Designing a minibinder against a DUF1416 domain-containing protein

The binder covered a patch of β-strands and adjoining loops on a DUF1416 domain-containing protein, a surface where aromatic and aliphatic side chains lay among polar and charged ones. The binder itself was a small protein of 86 residues. All structures and shifts in binding described here came from computer prediction, and none was measured at the bench.

Target sequence: MRLHGRVRREGEPVEGAYVQLIGPSGEFTAEARTDEGGRFLFYPVPGTWILRGVLPGGRRLEQPVTLVAGQNVEIELRLAVDGPEQTSESKAS

Starting binder: GLSFEEEMVLRFENSLKNGVRPQLDMPPPHNFTPEDKAKLERLLRELLAKYPQYKGFTVDLEVVPDPRVEDPDRPAYSVKLTVKPQ

Predicted starting complex, target first:
């Protein structure tokens, strides 16, 4: 199955960001670098995962995702600007 | 702790154990040579070959720029691991 999506910051795609796929016990399982459109793609199995976006300078964003067999899931990771706004909310997809 | 090669193998095996196609991007030590890369690549290919679901797949390592490192006093590169059909 496929888990794919995009990384954006202030509505703009983020090229060269890292997206990590974290397992349900907190274990690292895969990492992808986004392309020029901010796109990433993983080949996981069904289960509960965490997508973690990492920018240059170590800034992070985490989004849980639940994958069900037979689904291809598309996710948008929205990175906050350098500042306090939108600190606790994700507007995924 | 673990050496770069040991950590990469651990993460690679952890991907396989969790049913995820391995995909990694890790900063190597500054003394990581082309010979070290080739040796690690061969080891990873041997490990992948033990998994029937990856019949016809291979492992490639590529040294690429690492955008996670913004320190101008330290070179910024990483080793990118991919698994893909041959």
């Amino acid at each position: 199955m496929r888990l794919h999506g995009r990384v954006r910051r202030e509505g703009e795609p983020v090229e060269g960001a890292y997206v990590q796929l974290i397992g349900p016990s907190g274990e690292f399982t895969a990492e992808a670098r986004t392309d020029e459109g901010g796109r990433f793609l993983f080949y996981p199995v069904p289960g509960t995962w965490i997508l973690r976006g990492v920018l240059p300078g170590g800034r992070r964003l985490e989004q849980p995702v639940t994958l069900v067999a037979g689904q291809n899931v598309e996710i948008e990771l929205r990175l906050a600007v350098d500042g306090p706004e939108q600190t606790s909310e994700s507007k995924a997809s | 702790g673990l050496s770069f090669e040991e950590e990469m193998v651990l993460r690679f095996e952890n991907s396989l154990k969790n049913g995820v196609r391995p995909q990694l991007d890790m900063p190597p030590p500054h003394n990581f040579t082309p010979e070290d890369k080739a040796k690690l690549e061969r080891l990873l290919r041997e490990l992948l070959a033990k998994y029937p679901q990856y019949k016809g797949f291979t492992v490639d390592l590529e040294v690429v720029p690492d955008p996670r490192v913004e320190d101008p006093d330290r070179p910024a590169y990483s080793v990118k691991l991919t698994v893909k059909p041959q």

At the start, the binder's first helix lay against target F28 and T29, the following loop reached target Y43, P44 and W49, and the first strand ran alongside target E31. Each new design was made from the best one so far, called the template, and compared with it.

The first design carried S15→N in the binder's first helix, which was predicted to diminish binding sharply. Serine had formed a hydrogen bond to the backbone of target T29, and with asparagine the binder could not be placed reliably. Asparagine can also form hydrogen bonds, but its larger amide may not have fitted so near the target's main chain.

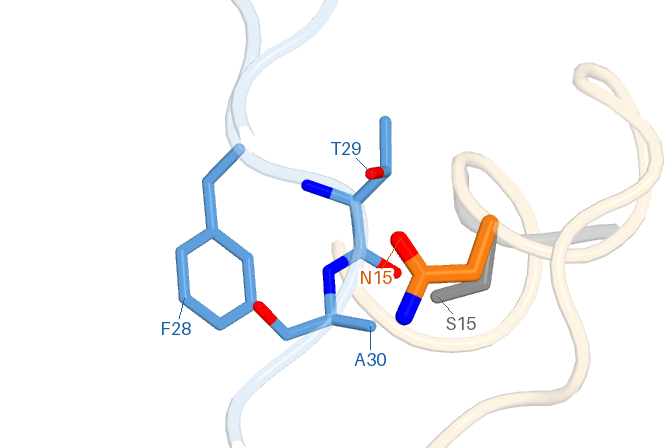
S15→N laid onto the template's pose, with the old side chain gray, the new one orange, and target F28, T29 and A30 blue. The close-ups each come from a single predicted structure, whose polar contacts are dashed; the text goes by what most predictions agree on, which may be fewer bonds.

Together, Q23→L and P67→G were expected to hurt. Binder Q23 had paired backbone to backbone with target E31, and binder P67 had rested against target R33. The new complex was too uncertain to interpret. Leucine retains the backbone groups needed for pairing, so the cost may have come from losing the glutamine amide, loosening the loop with glycine, or both.

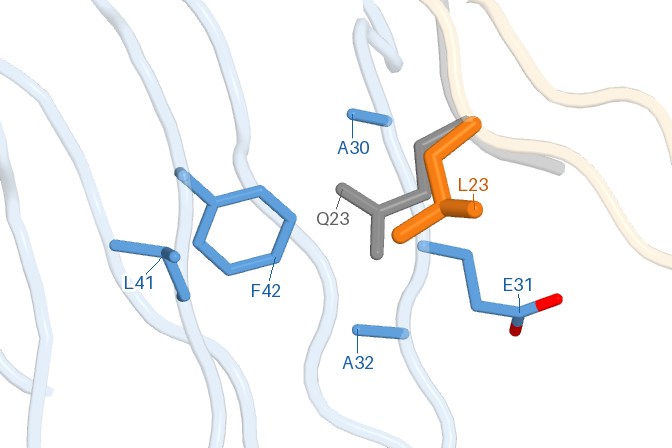
Q23→L beside target E31, L41 and F42.

With P28→I, in a binder loop, predicted affinity was higher, and this design became the template. Neither residue kept a lasting contact with the target, so the contacts did not explain the gain. Removing proline's backbone constraint might have let the loop settle differently.

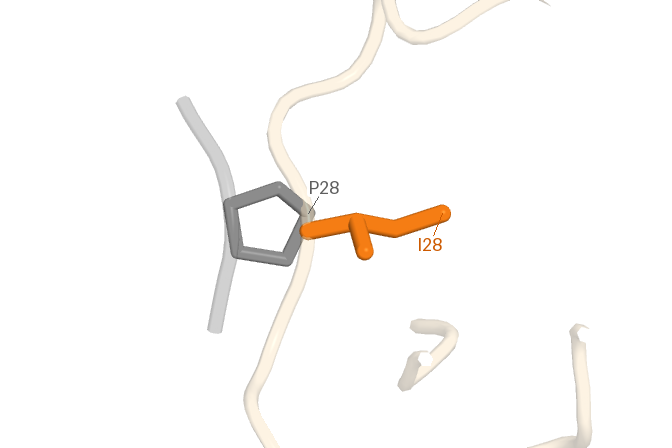
P28→I, with no target residue near enough to be drawn.

The change S15→A was predicted to diminish binding. Alanine lacks the serine hydroxyl, so the hydrogen bond to the backbone of target T29 gave way to a glancing contact. Small size alone was apparently not enough at this position.

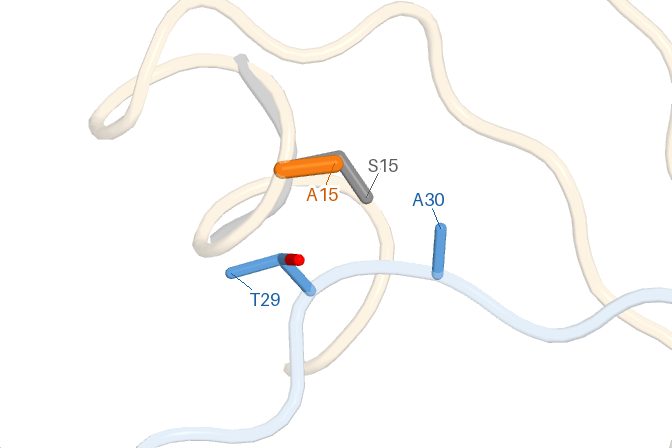
S15→A next to target T29 and A30.

A design combining D25→F in the first strand with K39→R in the second helix was predicted to boost binding, and both changes were kept. In the template, binder D25 had made a salt bridge with target R33 and had touched and hydrogen-bonded to target Y18. Phenylalanine gave up those polar bonds and lay against target Y18, E31, A32 and R33. Charged side chains have hydrocarbon stems, which together with a tyrosine ring can make a good bed for an aromatic group. Binder position 39 had no persistent target contact before or after, so F25 was the likelier contributor, though it was not tested alone.

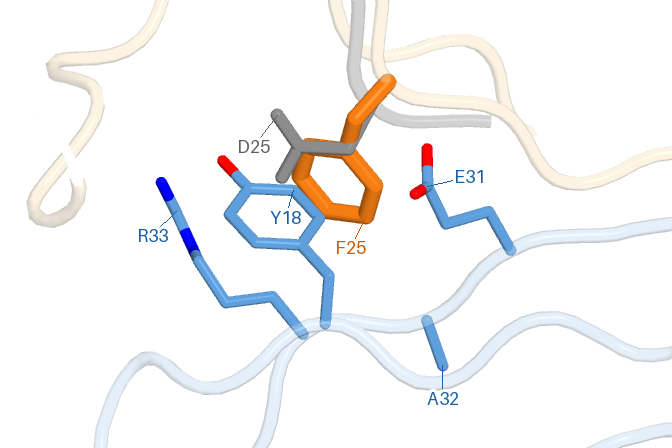
D25→F among target Y18, E31, A32 and R33.

With R21→M and Q23→N, predicted affinity was far lower. Binder R21 had leaned on target Y43 and paired with its backbone. Binder Q23, besides its strand pairing, had by now been hydrogen-bonding through its side chain to the backbone of target E31 and L41. No dependable arrangement emerged for the new design. Asparagine, one carbon shorter than glutamine, may have fallen short of those partners, but its effect could not be separated from the loss of arginine.

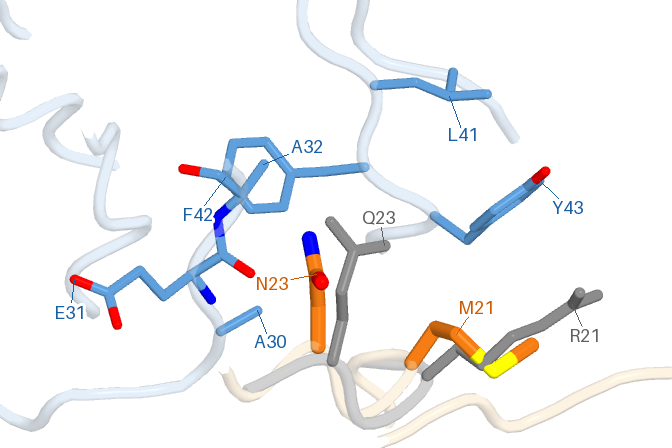
R21→M and Q23→N laid onto the template's pose, near target E31, L41, F42 and Y43.

The pair L24→R and D66→N was expected to hurt. In the binder's first strand, L24 had sat against the ring of target F28, whereas arginine hydrogen-bonded to the backbone of target F28 and T29 and rested on T29. In a binder loop, N66 preserved the aspartate's hydrogen bond to target Y18 but lost the close packing there. The new hydrogen bonds seemingly did not repay the lost packing, perhaps because drawing a charged group out of water is costly.

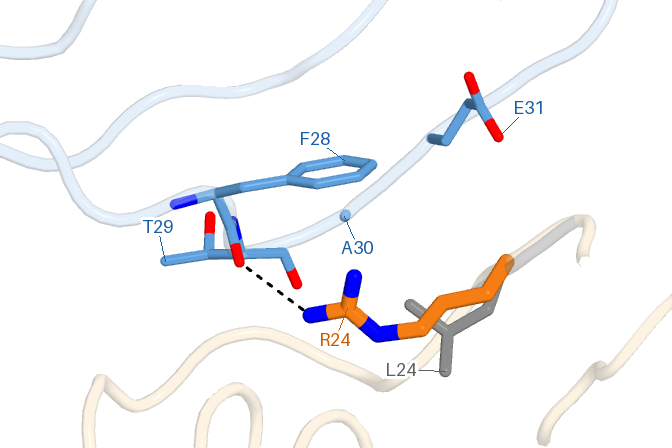
L24→R with target F28, T29, A30 and E31.

Making N18→L along with I28→P was predicted to diminish binding. In the binder's first helix, leucine touched target E27 and T29 just as asparagine had, while binder position 28 still had no stable partner on the target. The contacts thus offered no explanation. Restoring proline undid an earlier gain and could have accounted for the loss, leaving the effect of leucine unknown.

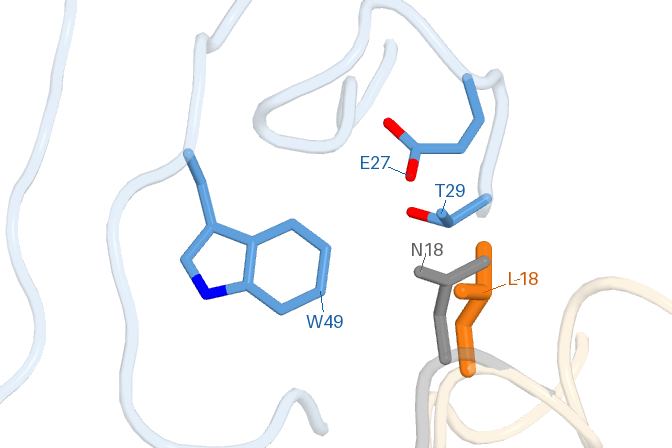
N18→L near target E27, T29 and W49.

The changes S15→T and G19→V were expected to hurt badly. Binder S15 had bonded to the backbone of target T29, and binder G19 had only grazed target Y43, P44 and V45. Afterwards the binder's position was uncertain. Threonine keeps a hydroxyl but adds a methyl group that might crowd the site, and valine disfavors some loop conformations open to glycine. Either could have been responsible.

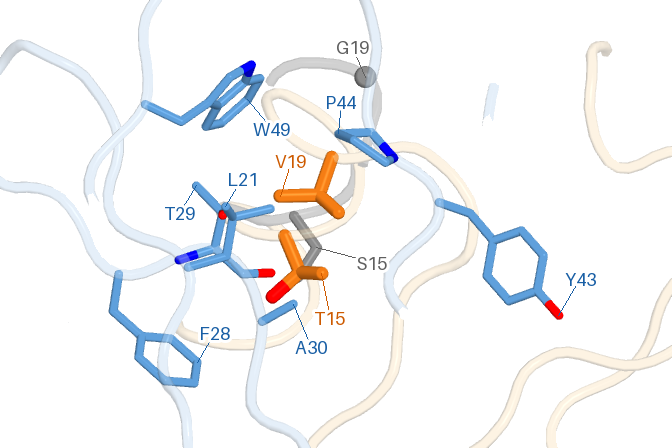
S15→T and G19→V laid onto the template's pose, by target T29, Y43, P44 and W49.

Predicted affinity was also much lower with V20→S and Q23→M. Binder V20 had nestled among target L21, T29, P44 and W49, and binder Q23 had bonded to the backbone of target E31 and L41. The prediction gave no trustworthy complex. Serine is a poor match for such a largely hydrophobic cluster, and methionine lacks glutamine's amide, so both changes plausibly contributed.

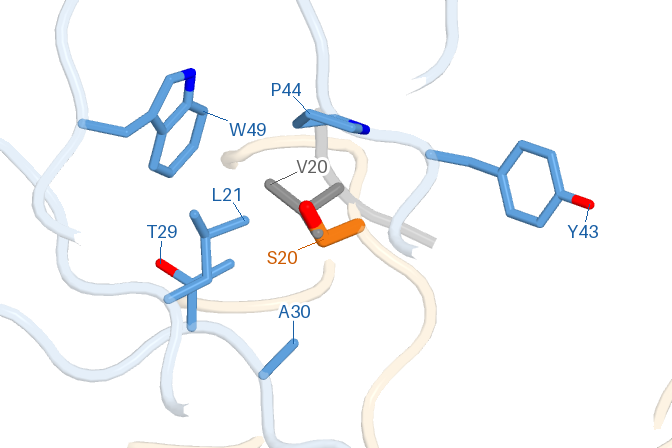
V20→S among target L21, T29, P44 and W49.

Two changes in the first helix, R11→Y and K17→R, were expected to help, and both entered the template. Like the arginine before it, binder Y11 lay against target F28, while binder position 17 made no consistent target contact in either form. Elsewhere, binder Q23 gained packing against target F42, and the backbone of binder F25 gained a hydrogen bond to target E31. Ring-to-ring contact may have seated the binder more snugly, although neither change was tried separately.

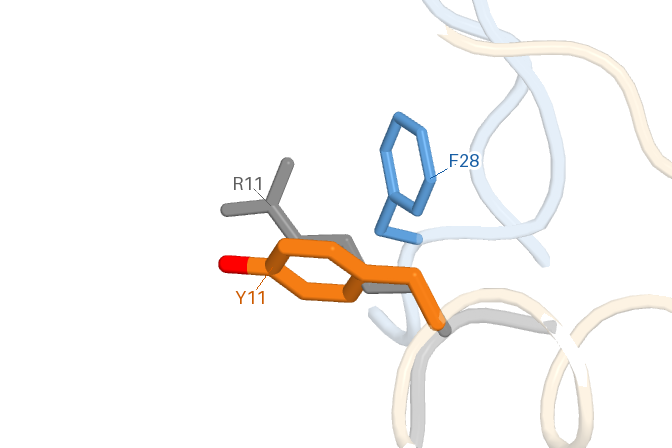
R11→Y beside target F28.

Combining S15→T with R74→M was predicted to diminish binding greatly. The template's hydrogen bond from binder S15 to target T29 could not be followed in the new design, which had no reliable placement. Binder R74, in a loop, had not been a regular part of the interface. Suspicion therefore fell on threonine, now seen with two different companions, though never alone.

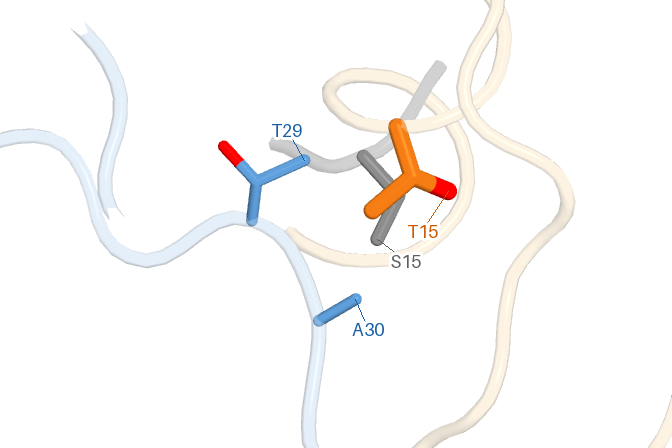
S15→T next to target T29 and A30.

On its own, N14→F was expected to hurt severely. In the template, this residue of the binder's first helix had only brushed target E27, F28 and T29, and with phenylalanine the complex was poorly defined. Such light contacts hardly explained the loss, but there may have been no room for a ring.

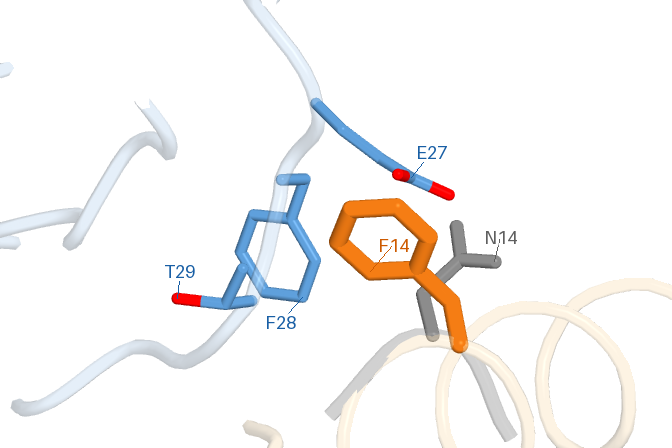
N14→F laid onto the template's pose, facing target E27, F28 and T29.

For the design with F25→A and D66→Y, predicted affinity was far lower. Binder F25 had covered target Y18, E31, A32 and R33, and binder D66 had hydrogen-bonded to target Y18. No convincing complex was predicted afterwards. Alanine cannot span the surface that a ring covers, and tyrosine may have been too bulky to replace aspartate, so the grip around target Y18 was possibly disturbed twice over.

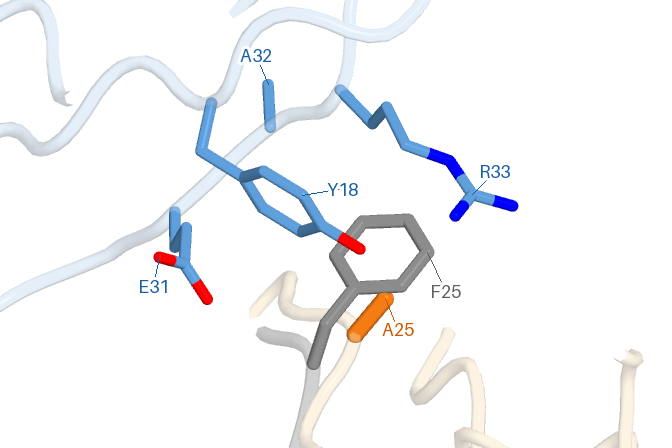
F25→A laid onto the template's pose, with target Y18, E31, A32 and R33.

The charge reversal R21→E was predicted to diminish binding steeply. Arginine, in the loop after the binder's first helix, had both packed against target Y43 and paired with its backbone, while glutamate left the binder without a clear position. Since glutamate has the same backbone groups, the side chain presumably mattered. A long, positively charged group generally suits an aromatic ring better than a carboxylate does.

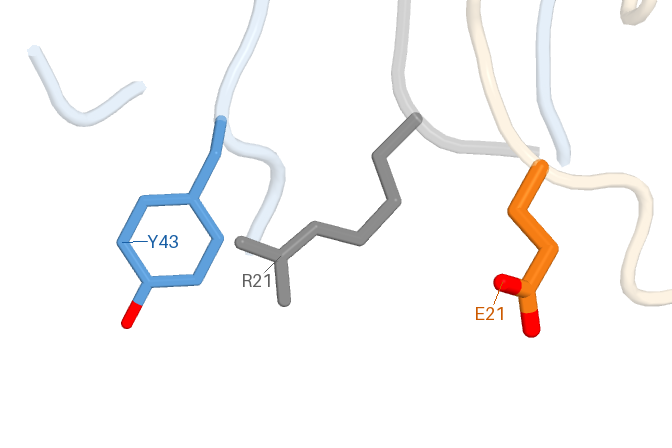
R21→E beside target Y43.

With S15→L, predicted affinity was much lower. Leucine had no hydroxyl to offer the backbone of target T29, and the binder could not be located with any certainty. Alanine's milder loss, albeit on an earlier template, suggested that bulk added a penalty beyond the missing hydrogen bond.

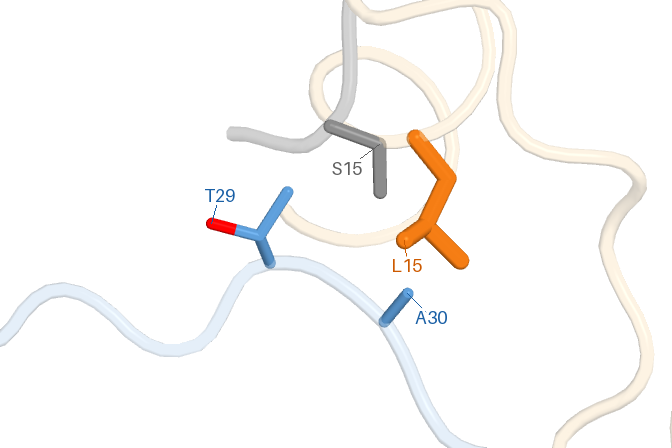
S15→L next to target T29 and A30.

The best design overall was the template formed by adding R11→Y and K17→R to the earlier P28→I, D25→F and K39→R. Its predicted affinity was far higher than that of the starting binder, and its interface was modelled with confidence.

Final binder: GLSFEEEMVLYFENSLRNGVRPQLFMPIPHNFTPEDKARLERLLRELLAKYPQYKGFTVDLEVVPDPRVEDPDRPAYSVKLTVKPQ

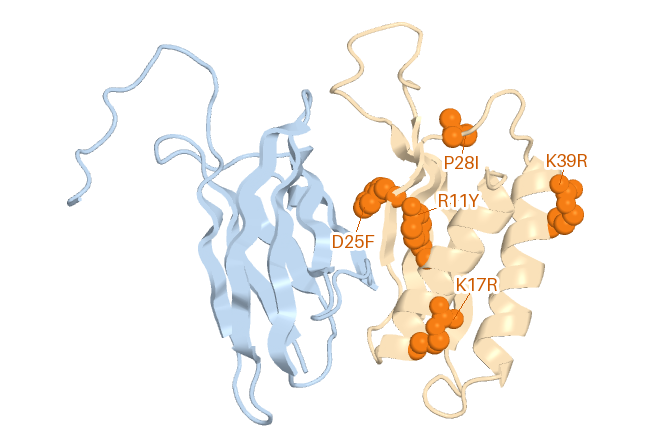
The whole final complex, with the target pale blue, the binder pale orange, and side chains that differ from the start as orange spheres.

Against this target, the predictions favored hydrogen bonds to the target's backbone, flanked by nonpolar packing. Binder position 15 called for serine, small and able to bond to target T29. The favored designs also kept binder R21 against target Y43 and binder Q23 along target E31, L41 and F42. For packing, they had valine at 20 in the cluster around target W49, tyrosine at 11 and leucine at 24 on target F28, and phenylalanine at 25 across target Y18 and R33, with binder D66 bonding to that same Y18. The evidence for positions 11, 20, 23, 24, 25 and 66 came only from paired changes. Away from the contacts, isoleucine was preferred to proline at binder position 28. The predictions argued most directly against replacing binder S15, putting a bulky ring at 14 or placing a negative charge at 21, and more tentatively against polar side chains at 20 and 24.